Q: The target is an antibiotic biosynthesis monooxygenase family protein from Algiphilus sp.

Target sequence: MTFPGPLPEGAIAVIFTSMRSADDDHGYEAMAERMLELVEAQHGYLGATSVRDPATRVGITVSYWVDESAARQWKQVAEHQLAQREGRRHWYEHYRVEVCRVVRQYDHTSSTLDD

Starting minibinder sequence: DRRRRYDRAIVGAEPYREDGKSFLRLYFLVRDGRDSYIQVLDLEVSERVARRLRRAIRAIARRARRR

Backbone model:
């Protein structure tokens, strides 16, 4: 994650919350790379941040979009891509994709630390 | 070209309500070389989504601090 500059007015966040299945395999990395390629090609993509807790296998990816139309298109693409996986070897036990408005942004900056 | 050094962690989340609406305040630790700072985003989300995300983010943030 990072936003060297501010998000534009009206920016939308798409939050992907997931729990990875216990069966870790190399296929997950390929799927994650494919998703990254897809998201970078989407109209209106502004960047993303991902974290995952290895103990609980819970992960959160927050991506940012210029407007709601772009965000909802991405949600459809992402859900379609994940739905194409079949069987019990889905990368996630479950996941959720939420579209949220960014209503405020600011830095609690280390500008007092950047002296 | 420094963007990859910026892709750092969500370190906190605080739900709040204002004007009958539900929000989630996200805190990000951003590192830029030797400097670091906190970025904050407020998202309008349902109360259910806010609770779910807060729980997940707090677990992640707590574990990072214990190290």
């Amino acid at each position: 994650m990072t936003f060297p500059g501010p998000l534009p007015e009206g920016a939308i966040a798409v939050i992907f919350t997931s729990m990875r299945s216990a069966d870790d395999d190399h296929g997950y990395e390929a799927m994650a790379e494919r998703m990254l390629e897809l998201v970078e090609a989407q109209h209106g993509y502004l960047g993303a941040t991902s974290v995952r807790d290895p103990a609980t296998r819970v992960g959160i990816t927050v991506s940012y979009w210029v407007d709601e139309s772009a965000a909802r298109q991405w949600k459809q693409v992402a859900e379609h891509q994940l739905a194409q996986r079949e069987g019990r070897r889905h990368w996630y036990e479950h996941y959720r994709v939420e579209v949220c408005r960014v209503v405020r942004q600011y830095d609690h900056t280390s500008s007092t630390l950047d002296d | 070209d420094r963007r990859r050094r910026y892709d750092r962690a969500i370190v906190g989340a605080e739900p709040y309500r204002e004007d009958g609406k539900s929000f989630l305040r996200l805190y990000f630790l951003v590192r830029d070389g030797r400097d670091s700072y906190i970025q904050v985003l407020d998202l309008e989300v349902s109360e259910r989504v806010a609770r779910r995300l807060r729980r997940a983010i707090r677990a992640i943030a707590r574990r990072a601090r214990r190290r």

A: Every structure and binding effect discussed here is predicted by computation, not measured.

Q: Binder Arg8, in a loop, only grazes target Met1 and Thr49. What does R8E do?

A: It gives a better predicted binder and becomes the parent. Glu8 lies loosely against target Phe3, Thr49, Ser50 and Val51, contacts too light to explain the gain. It may help by offsetting the run of arginines at the binder's start.

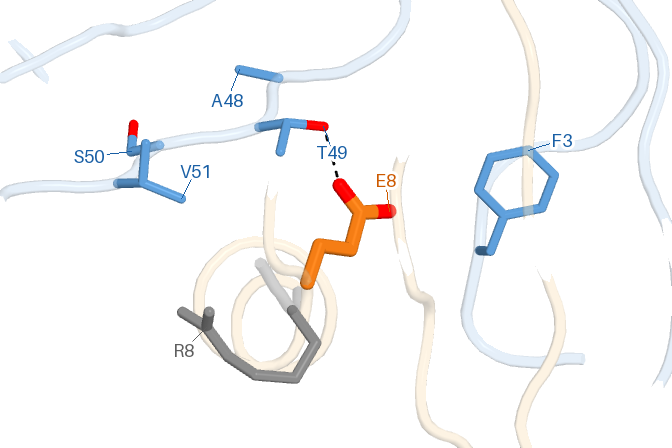
R8E near target Phe3, Thr49, Ser50 and Val51, with the old side chain gray, the new one orange and target residues blue. The close-ups each come from a single predicted structure, whose polar contacts are dashed; the text counts only contacts that most of the models share.

Q: Ser36, on the binder's third strand, brushes target Thr109. How does S36L fare?

A: It is an equally good predicted binder, so the parent stays. Leu36 rests on target Leu113, but this loop contact apparently adds little.

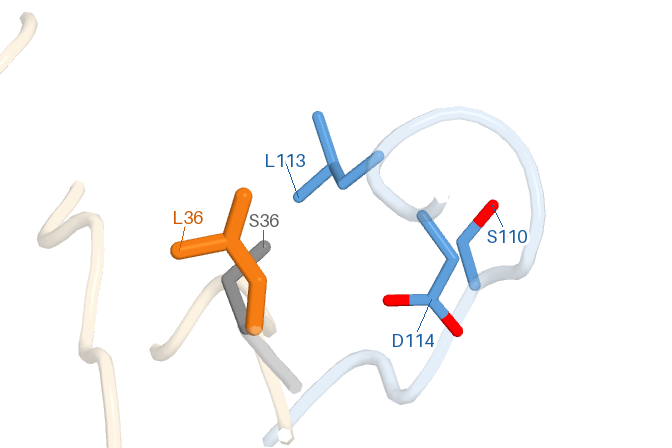
S36L with target Ser110, Leu113 and Asp114.

Q: What about R5W/Y6F/E8F/E44T? Binder Arg5, Tyr6 and Glu8 touch the target lightly, while third-strand Glu44 forms backbone hydrogen bonds and a salt bridge with target Arg101.

A: This variant is a far poorer predicted binder. It has no reliable docked position, so its contacts cannot be read. Removing the salt bridge and crowding aromatic rings into a loop could both hurt, but the four mutations cannot be separated.

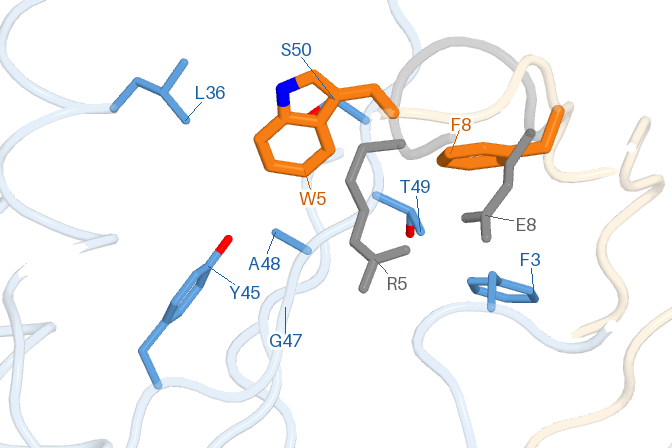
R5W and E8F near target Phe3, Leu36, Ala48, Thr49 and Ser50.

Q: Leu26, on the binder's second strand, hardly reaches target Val62. What comes of L26I?

A: A better predicted binder results, and it is the new parent. Ile26 has no lasting target contact, but binder Leu43 now meets target Cys100, binder Ala56 meets target Ile60, and binder Ile60 trades target Asp53 for Val58. Beta-branched side chains suit strands, so the benefit may come indirectly through the binder's fold.

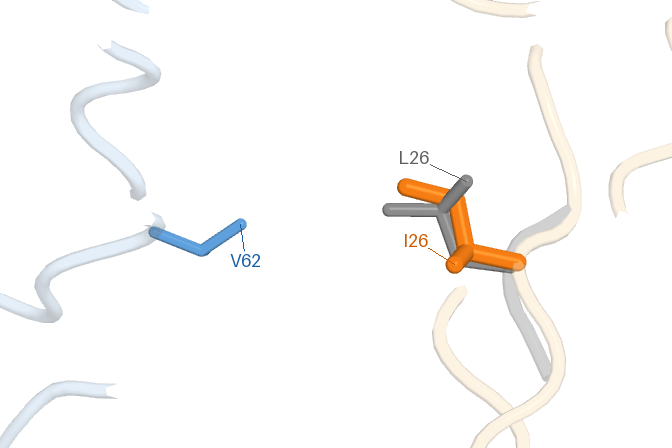
L26I with target Val62.

Q: In the binder's sheet, Tyr16 hydrogen-bonds to target Arg104 and Phe28 lies against target Thr49. What happens with Y16W/F28V?

A: The variant is a much poorer predicted binder. Trp16 loses the hydrogen bond and any steady contact, while Val28 touches target Phe3 in place of Thr49. Binder Leu41 and Leu43 also lose some hydrophobic packing. Either the missing hydroxyl or the smaller side chain at 28 could be responsible.

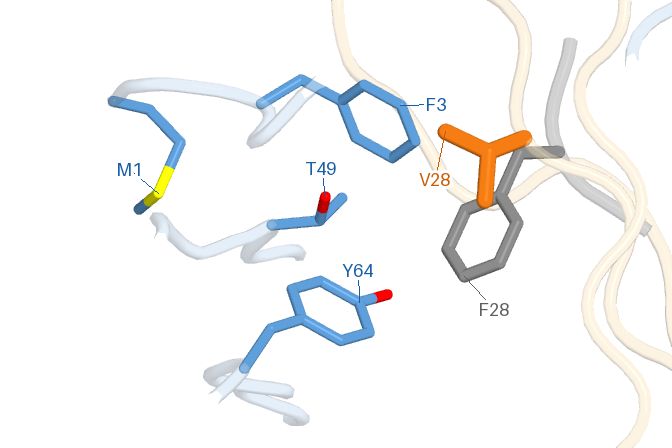
F28V with target Met1, Phe3, Thr49 and Tyr64.

Q: The parent's Glu8 now sits against target Met1, Thr2 and Thr49, hydrogen-bonding to the last, and its third-strand Gln39 touches target Phe3. How about E8K/Q39M?

A: That makes a poorer predicted binder. Lys8 contacts Met1 and bonds to its backbone but gives up Thr49, while Met39 keeps Phe3. Restoring positive charge at 8 is a plausible cause, given the earlier gain with glutamate, though Met39 may contribute.

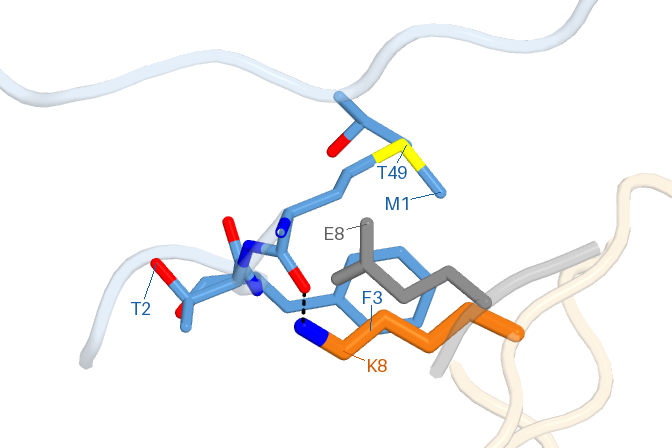
E8K with target Met1, Thr2, Phe3 and Thr49.

Q: Binder Tyr37, on the third strand, leans on target Asp107 and Thr109. Does Y37W change anything?

A: It is neither a better nor a poorer predicted binder, and is not kept. Trp37 touches the same two residues, so the larger ring seems to find nothing more to grip.

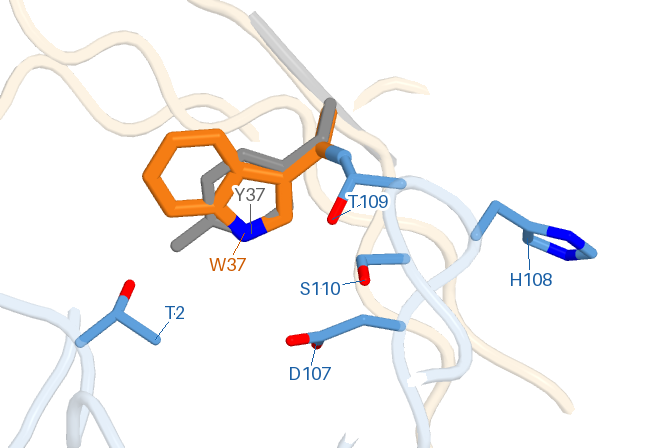
Y37W with target Asp107, His108 and Thr109.

Q: Consider V30N/E44Y/R52T/A56V. Binder Val30 has no steady contact, and Glu44 pairs with target Arg101. On the binder's helix, Arg52 touches target Arg96 and forms a salt bridge with Glu98, while Ala56 touches target Ile60.

A: Together they make a far poorer predicted binder. Tyr44 keeps the backbone bonds and lies against Arg101, but cannot pair with its charge. Thr52 loses its contacts, and Asn30 and Val56 only skim target Phe3 and Val58, respectively. Losing two salt bridges probably matters, although no mutation is isolated.

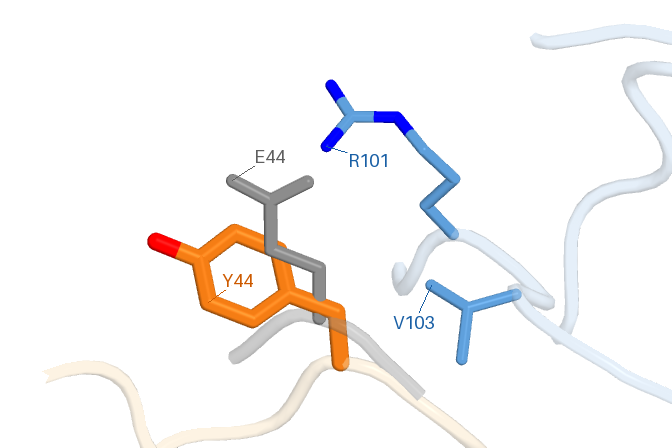
E44Y with target Arg101 and Val103.

Q: E8L/D42S/E44Y/A56V repeats two of those mutations. It also replaces binder Glu8, bonded to target Thr49, and third-strand Asp42, which has backbone bonds to target Val103 and Arg104 and a salt bridge to Arg104. What is the result?

A: It too is a much poorer predicted binder. Leu8 touches Thr49 without the hydrogen bond, and Val56 makes only glancing contacts. Ser42 and Tyr44 retain the backbone pairing but lose both salt bridges, which suggests that pairing alone is insufficient beside these target arginines.

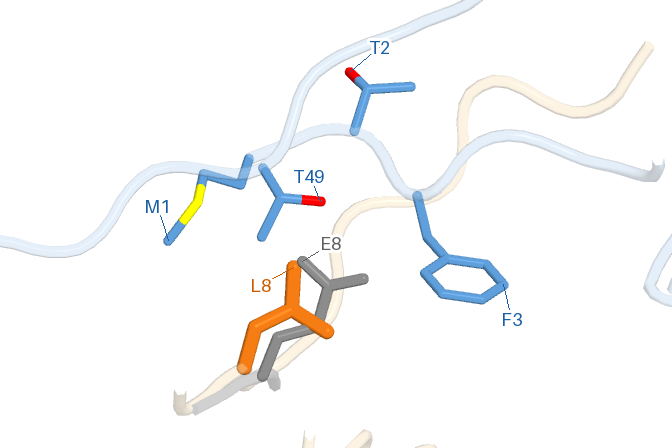
E8L with target Met1, Thr2, Phe3 and Thr49.

Q: Binder Gln39 rests on target Phe3. What does Q39R do alone?

A: As a predicted binder it is level with the parent, which stays. Arg39 keeps Phe3 and adds a hydrogen bond to the backbone of target Pro4 and a salt bridge to Asp107. The cost of ordering a long, flexible side chain may cancel those gains.

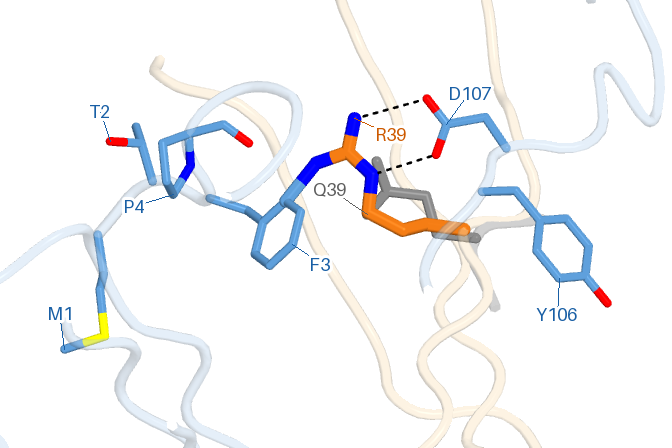
Q39R with target Phe3, Pro4 and Asp107.

Q: On the binder's third strand, Asp35 has no steady contact and Asp42 pairs with target Arg104. How does D35R/D42E turn out?

A: It is a better predicted binder, and both mutations carry forward. Glu42 keeps the backbone bonds and salt bridge, and its extra length lets it touch and hydrogen-bond to target Tyr106. Binder Arg25 also no longer sits near the like-charged Arg104. Arg35 only brushes target Asp115, so Glu42 is the likelier contributor, though it is not tested alone.

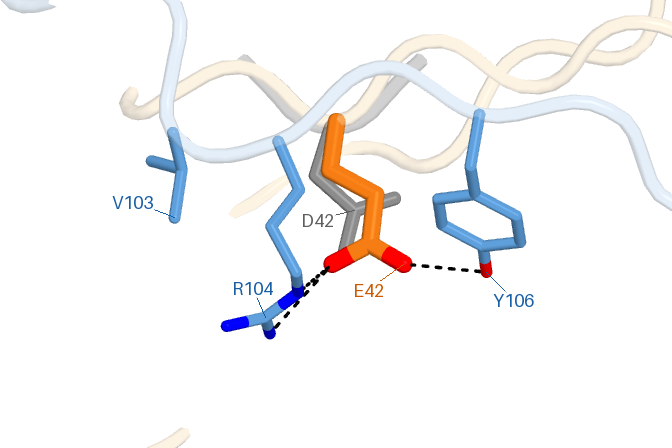
D42E with target Val103, Arg104 and Tyr106.

Q: Binder Phe28 now lies against target Phe3 and Thr49. What follows from F28Q?

A: A poorer predicted binder. Gln28 hydrogen-bonds to Thr49 but loses Phe3, and the binder shifts on the target, parting its Ile10 from target Ile60 and its Leu41 from target Val102. A polar bond seems a weak substitute for a nonpolar ring here.

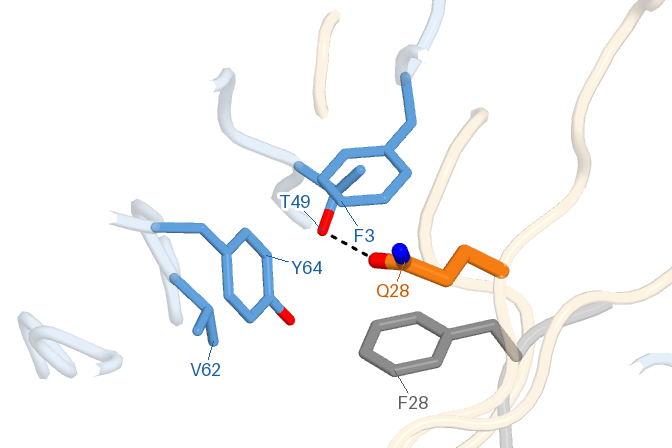
F28Q with target Phe3, Thr49, Val62 and Tyr64.

Q: What about F23Y/L41V/L43V/A64L? In the binder's sheet, Phe23 touches target Val103, Leu41 touches target Tyr64 and Val102, and Leu43 touches target Ile15, Cys100 and Val102. Binder Ala64, on the helix, has no steady contact.

A: This is a better predicted binder and takes over as parent. Tyr23 keeps Val103, Val41 adds target Phe3, Val43 gives up Ile15, and Leu64 stays clear of the target. Elsewhere, binder Phe28 reaches target Val62, binder Val30 reaches Phe3, and binder Gln39 bonds to target Gln105. The compact, strand-favoring valines may let the sheet settle closer, but the credit belongs to the set.

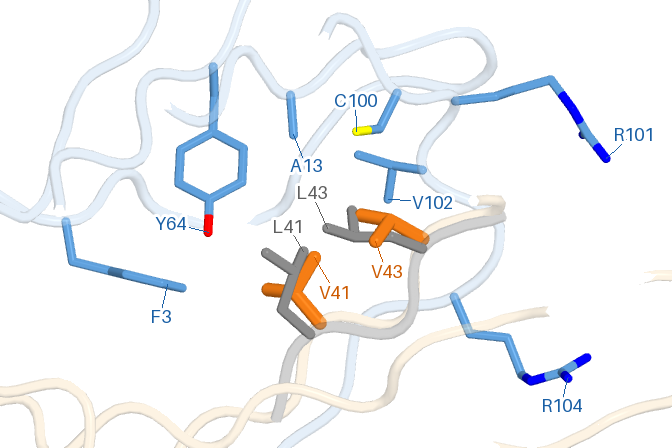
L41V and L43V with target Phe3, Tyr64, Cys100 and Val102.

Q: With binder Phe28 nestled against target Phe3, Thr49 and Val62, what does F28Y do?

A: The added hydroxyl makes it a poorer predicted binder. Tyr28 keeps Phe3 and Thr49 and hydrogen-bonds to target Tyr64, but loses Val62. Binder Ile10 and Ile60 also shed contacts. As with glutamine, a polar group appears to disturb the hydrophobic fit.

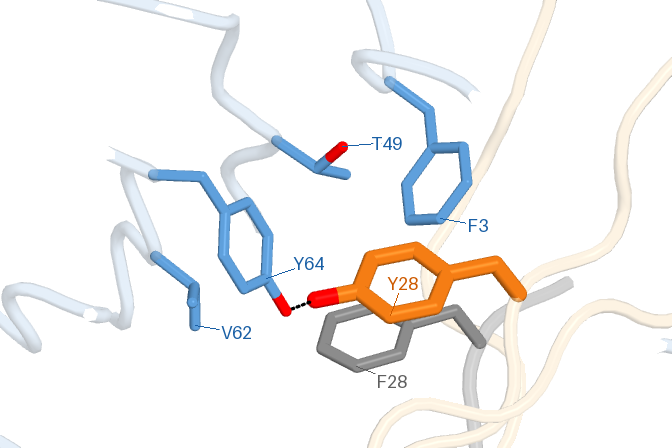
F28Y with target Phe3, Thr49, Val62 and Tyr64.

Q: On the binder's helix, Arg52 pairs with target Glu98 despite the nearby positive charge of target Arg96, and Arg63 pairs with target Asp53. How does R52D/R63Q compare?

A: It is a poorer predicted binder than the parent. Asp52 forms a salt bridge with Arg96, and Gln63 still touches Asp53, but both original bridges are gone. Binder Arg48 also comes near Arg96. One new charge pair probably fails to repay the two lost.

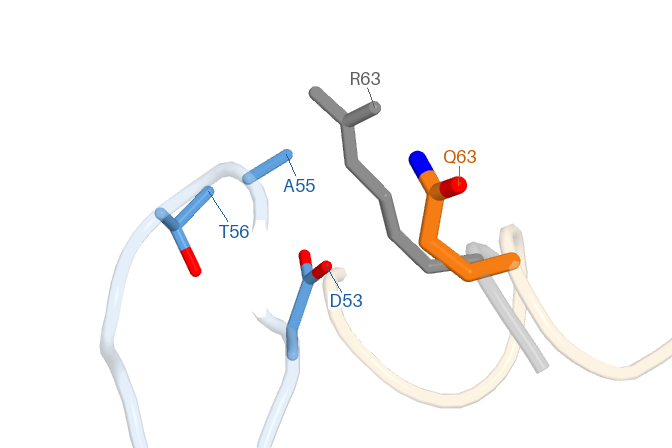
R63Q with target Asp53, Ala55 and Thr56.

Q: Binder Ala56, also on the helix, touches target Ile60. What about A56E?

A: It makes about as good a predicted binder, and the parent is unchanged. Glu56 only grazes target Thr17 and Ile60, suggesting that the position tolerates a longer side chain without profiting from it.

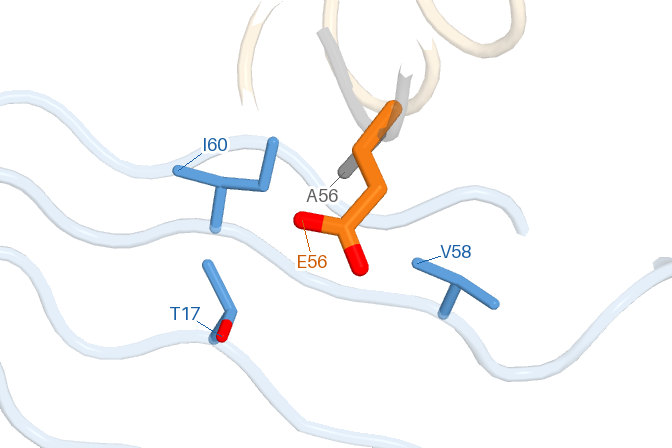
A56E with target Thr17, Val58 and Ile60.

Q: Third-strand Val40 of the binder has backbone bonds to target Tyr106 and sits against both Tyr106 and His108. What happens with V40Q?

A: The variant is a poorer predicted binder. Gln40 preserves the Tyr106 contacts but loses His108, and neighboring binder Gln39 loses its bond to target Gln105. Valine's compact shape may fit these two rings better.

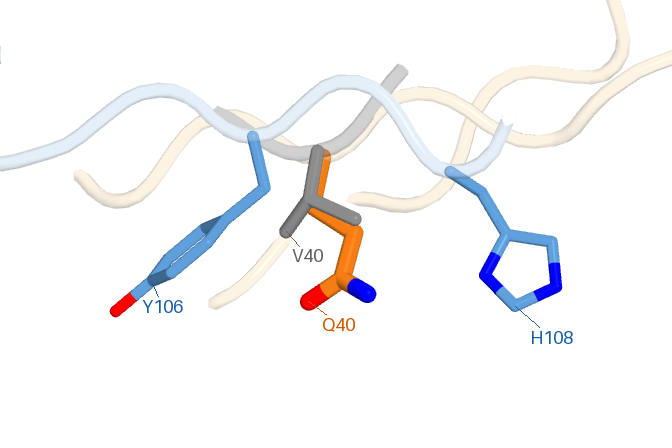
V40Q with target Tyr106 and His108.

Q: And R25L/Q39I/V40I/A56F? Binder Arg25 brushes target Tyr106, and Gln39 touches target Phe3 and Asp107 while bonding to Gln105. Binder Val40 meets target Tyr106 and His108, and Ala56 meets target Ile60.

A: This more hydrophobic variant is a poorer predicted binder. Leu25 still only brushes Tyr106, Ile39 retains just Phe3, and Ile40 loses His108, as glutamine did. Phe56 reaches target Thr17, Ser18 and Val58 instead of Ile60. Loosened packing along the third strand may outweigh those additions, though the effects are entangled.

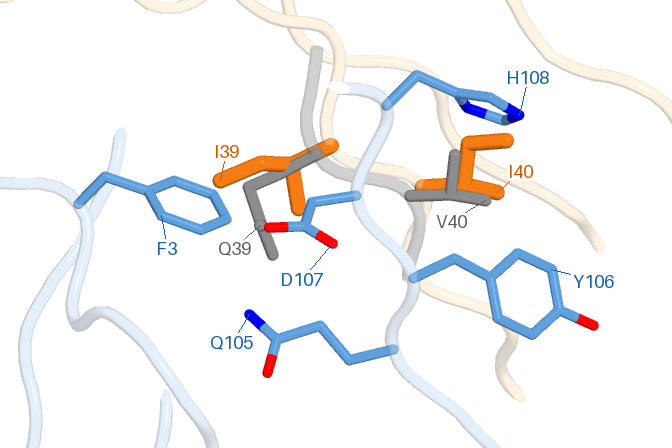
Q39I and V40I with target Phe3, Gln105, Tyr106, Asp107 and His108.

Q: Binder Glu8 currently touches target Thr2 and Phe3, bonding to the Phe3 backbone, and helix residue Ala59 grazes target Asp53. What does E8R/A59G give?

A: It gives a poorer predicted binder. Arg8 touches Phe3 and hydrogen-bonds to target Thr49 and the Ala48 backbone, while Gly59 has no steady contact. Binder Phe28, Val30 and Gln39 each lose a contact. The result fits a preference for glutamate at 8, but glycine may also weaken the helix.

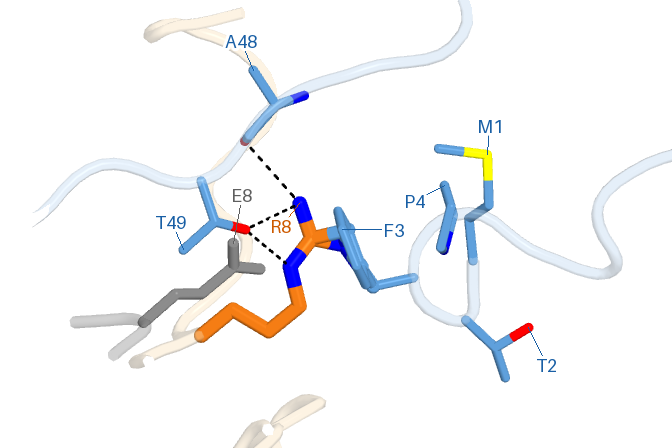
E8R with target Thr2, Phe3, Ala48 and Thr49.

Q: Which design is best overall?

A: The one carrying R8E/F23Y/L26I/D35R/L41V/D42E/L43V/A64L. It is a far better predicted binder than the starting design, with a confidently modelled interface.

Final sequence: DRRRRYDEAIVGAEPYREDGKSYLRIYFLVRDGRRSYIQVVEVEVSERVARRLRRAIRAIARRLRRR

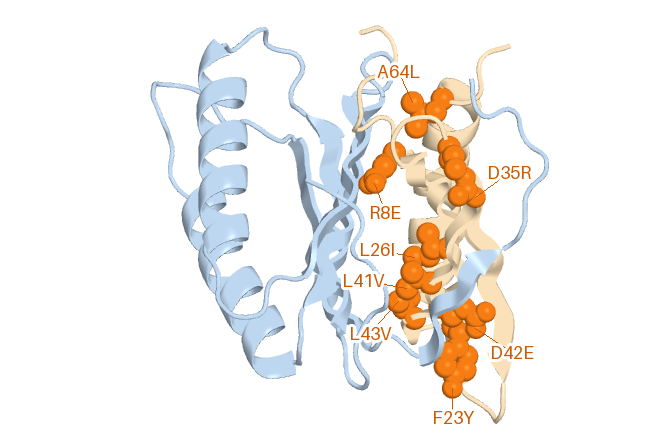
The final complex, with the target pale blue, the binder pale orange and side chains that differ from the start as orange spheres.

Q: What does this target want from a binder?

A: The predictions favor a strand, binder residues 38 to 44, whose backbone pairs with the target strands between Arg101 and His108. Along it, they favor glutamates at 42 and 44 for target Arg104 and Arg101, valine at 40 against Tyr106 and His108, and compact hydrophobic residues at 41 and 43 over Tyr64, Cys100 and Val102.

Beside that strand, the best design places Phe28 against target Phe3, Thr49 and Val62, Tyr16 near target Arg104, and glutamate at 8. Isoleucine at 26 seems to help indirectly. The helix supplies Leu53, Ile57 and Ile60 for the hydrophobic surface around target Ile15, Val51 and Ile60, flanked by Arg52 and Arg63 for target Glu98 and Asp53.

The predictions argue against polar groups at binder positions 28 and 40. Less directly, since these mutations mostly come in combinations, they disfavor positive charge at 8 and removing the salt bridges. Larger side chains at 36, 37, 39 and 56 bring no predicted gain, even when they add contacts.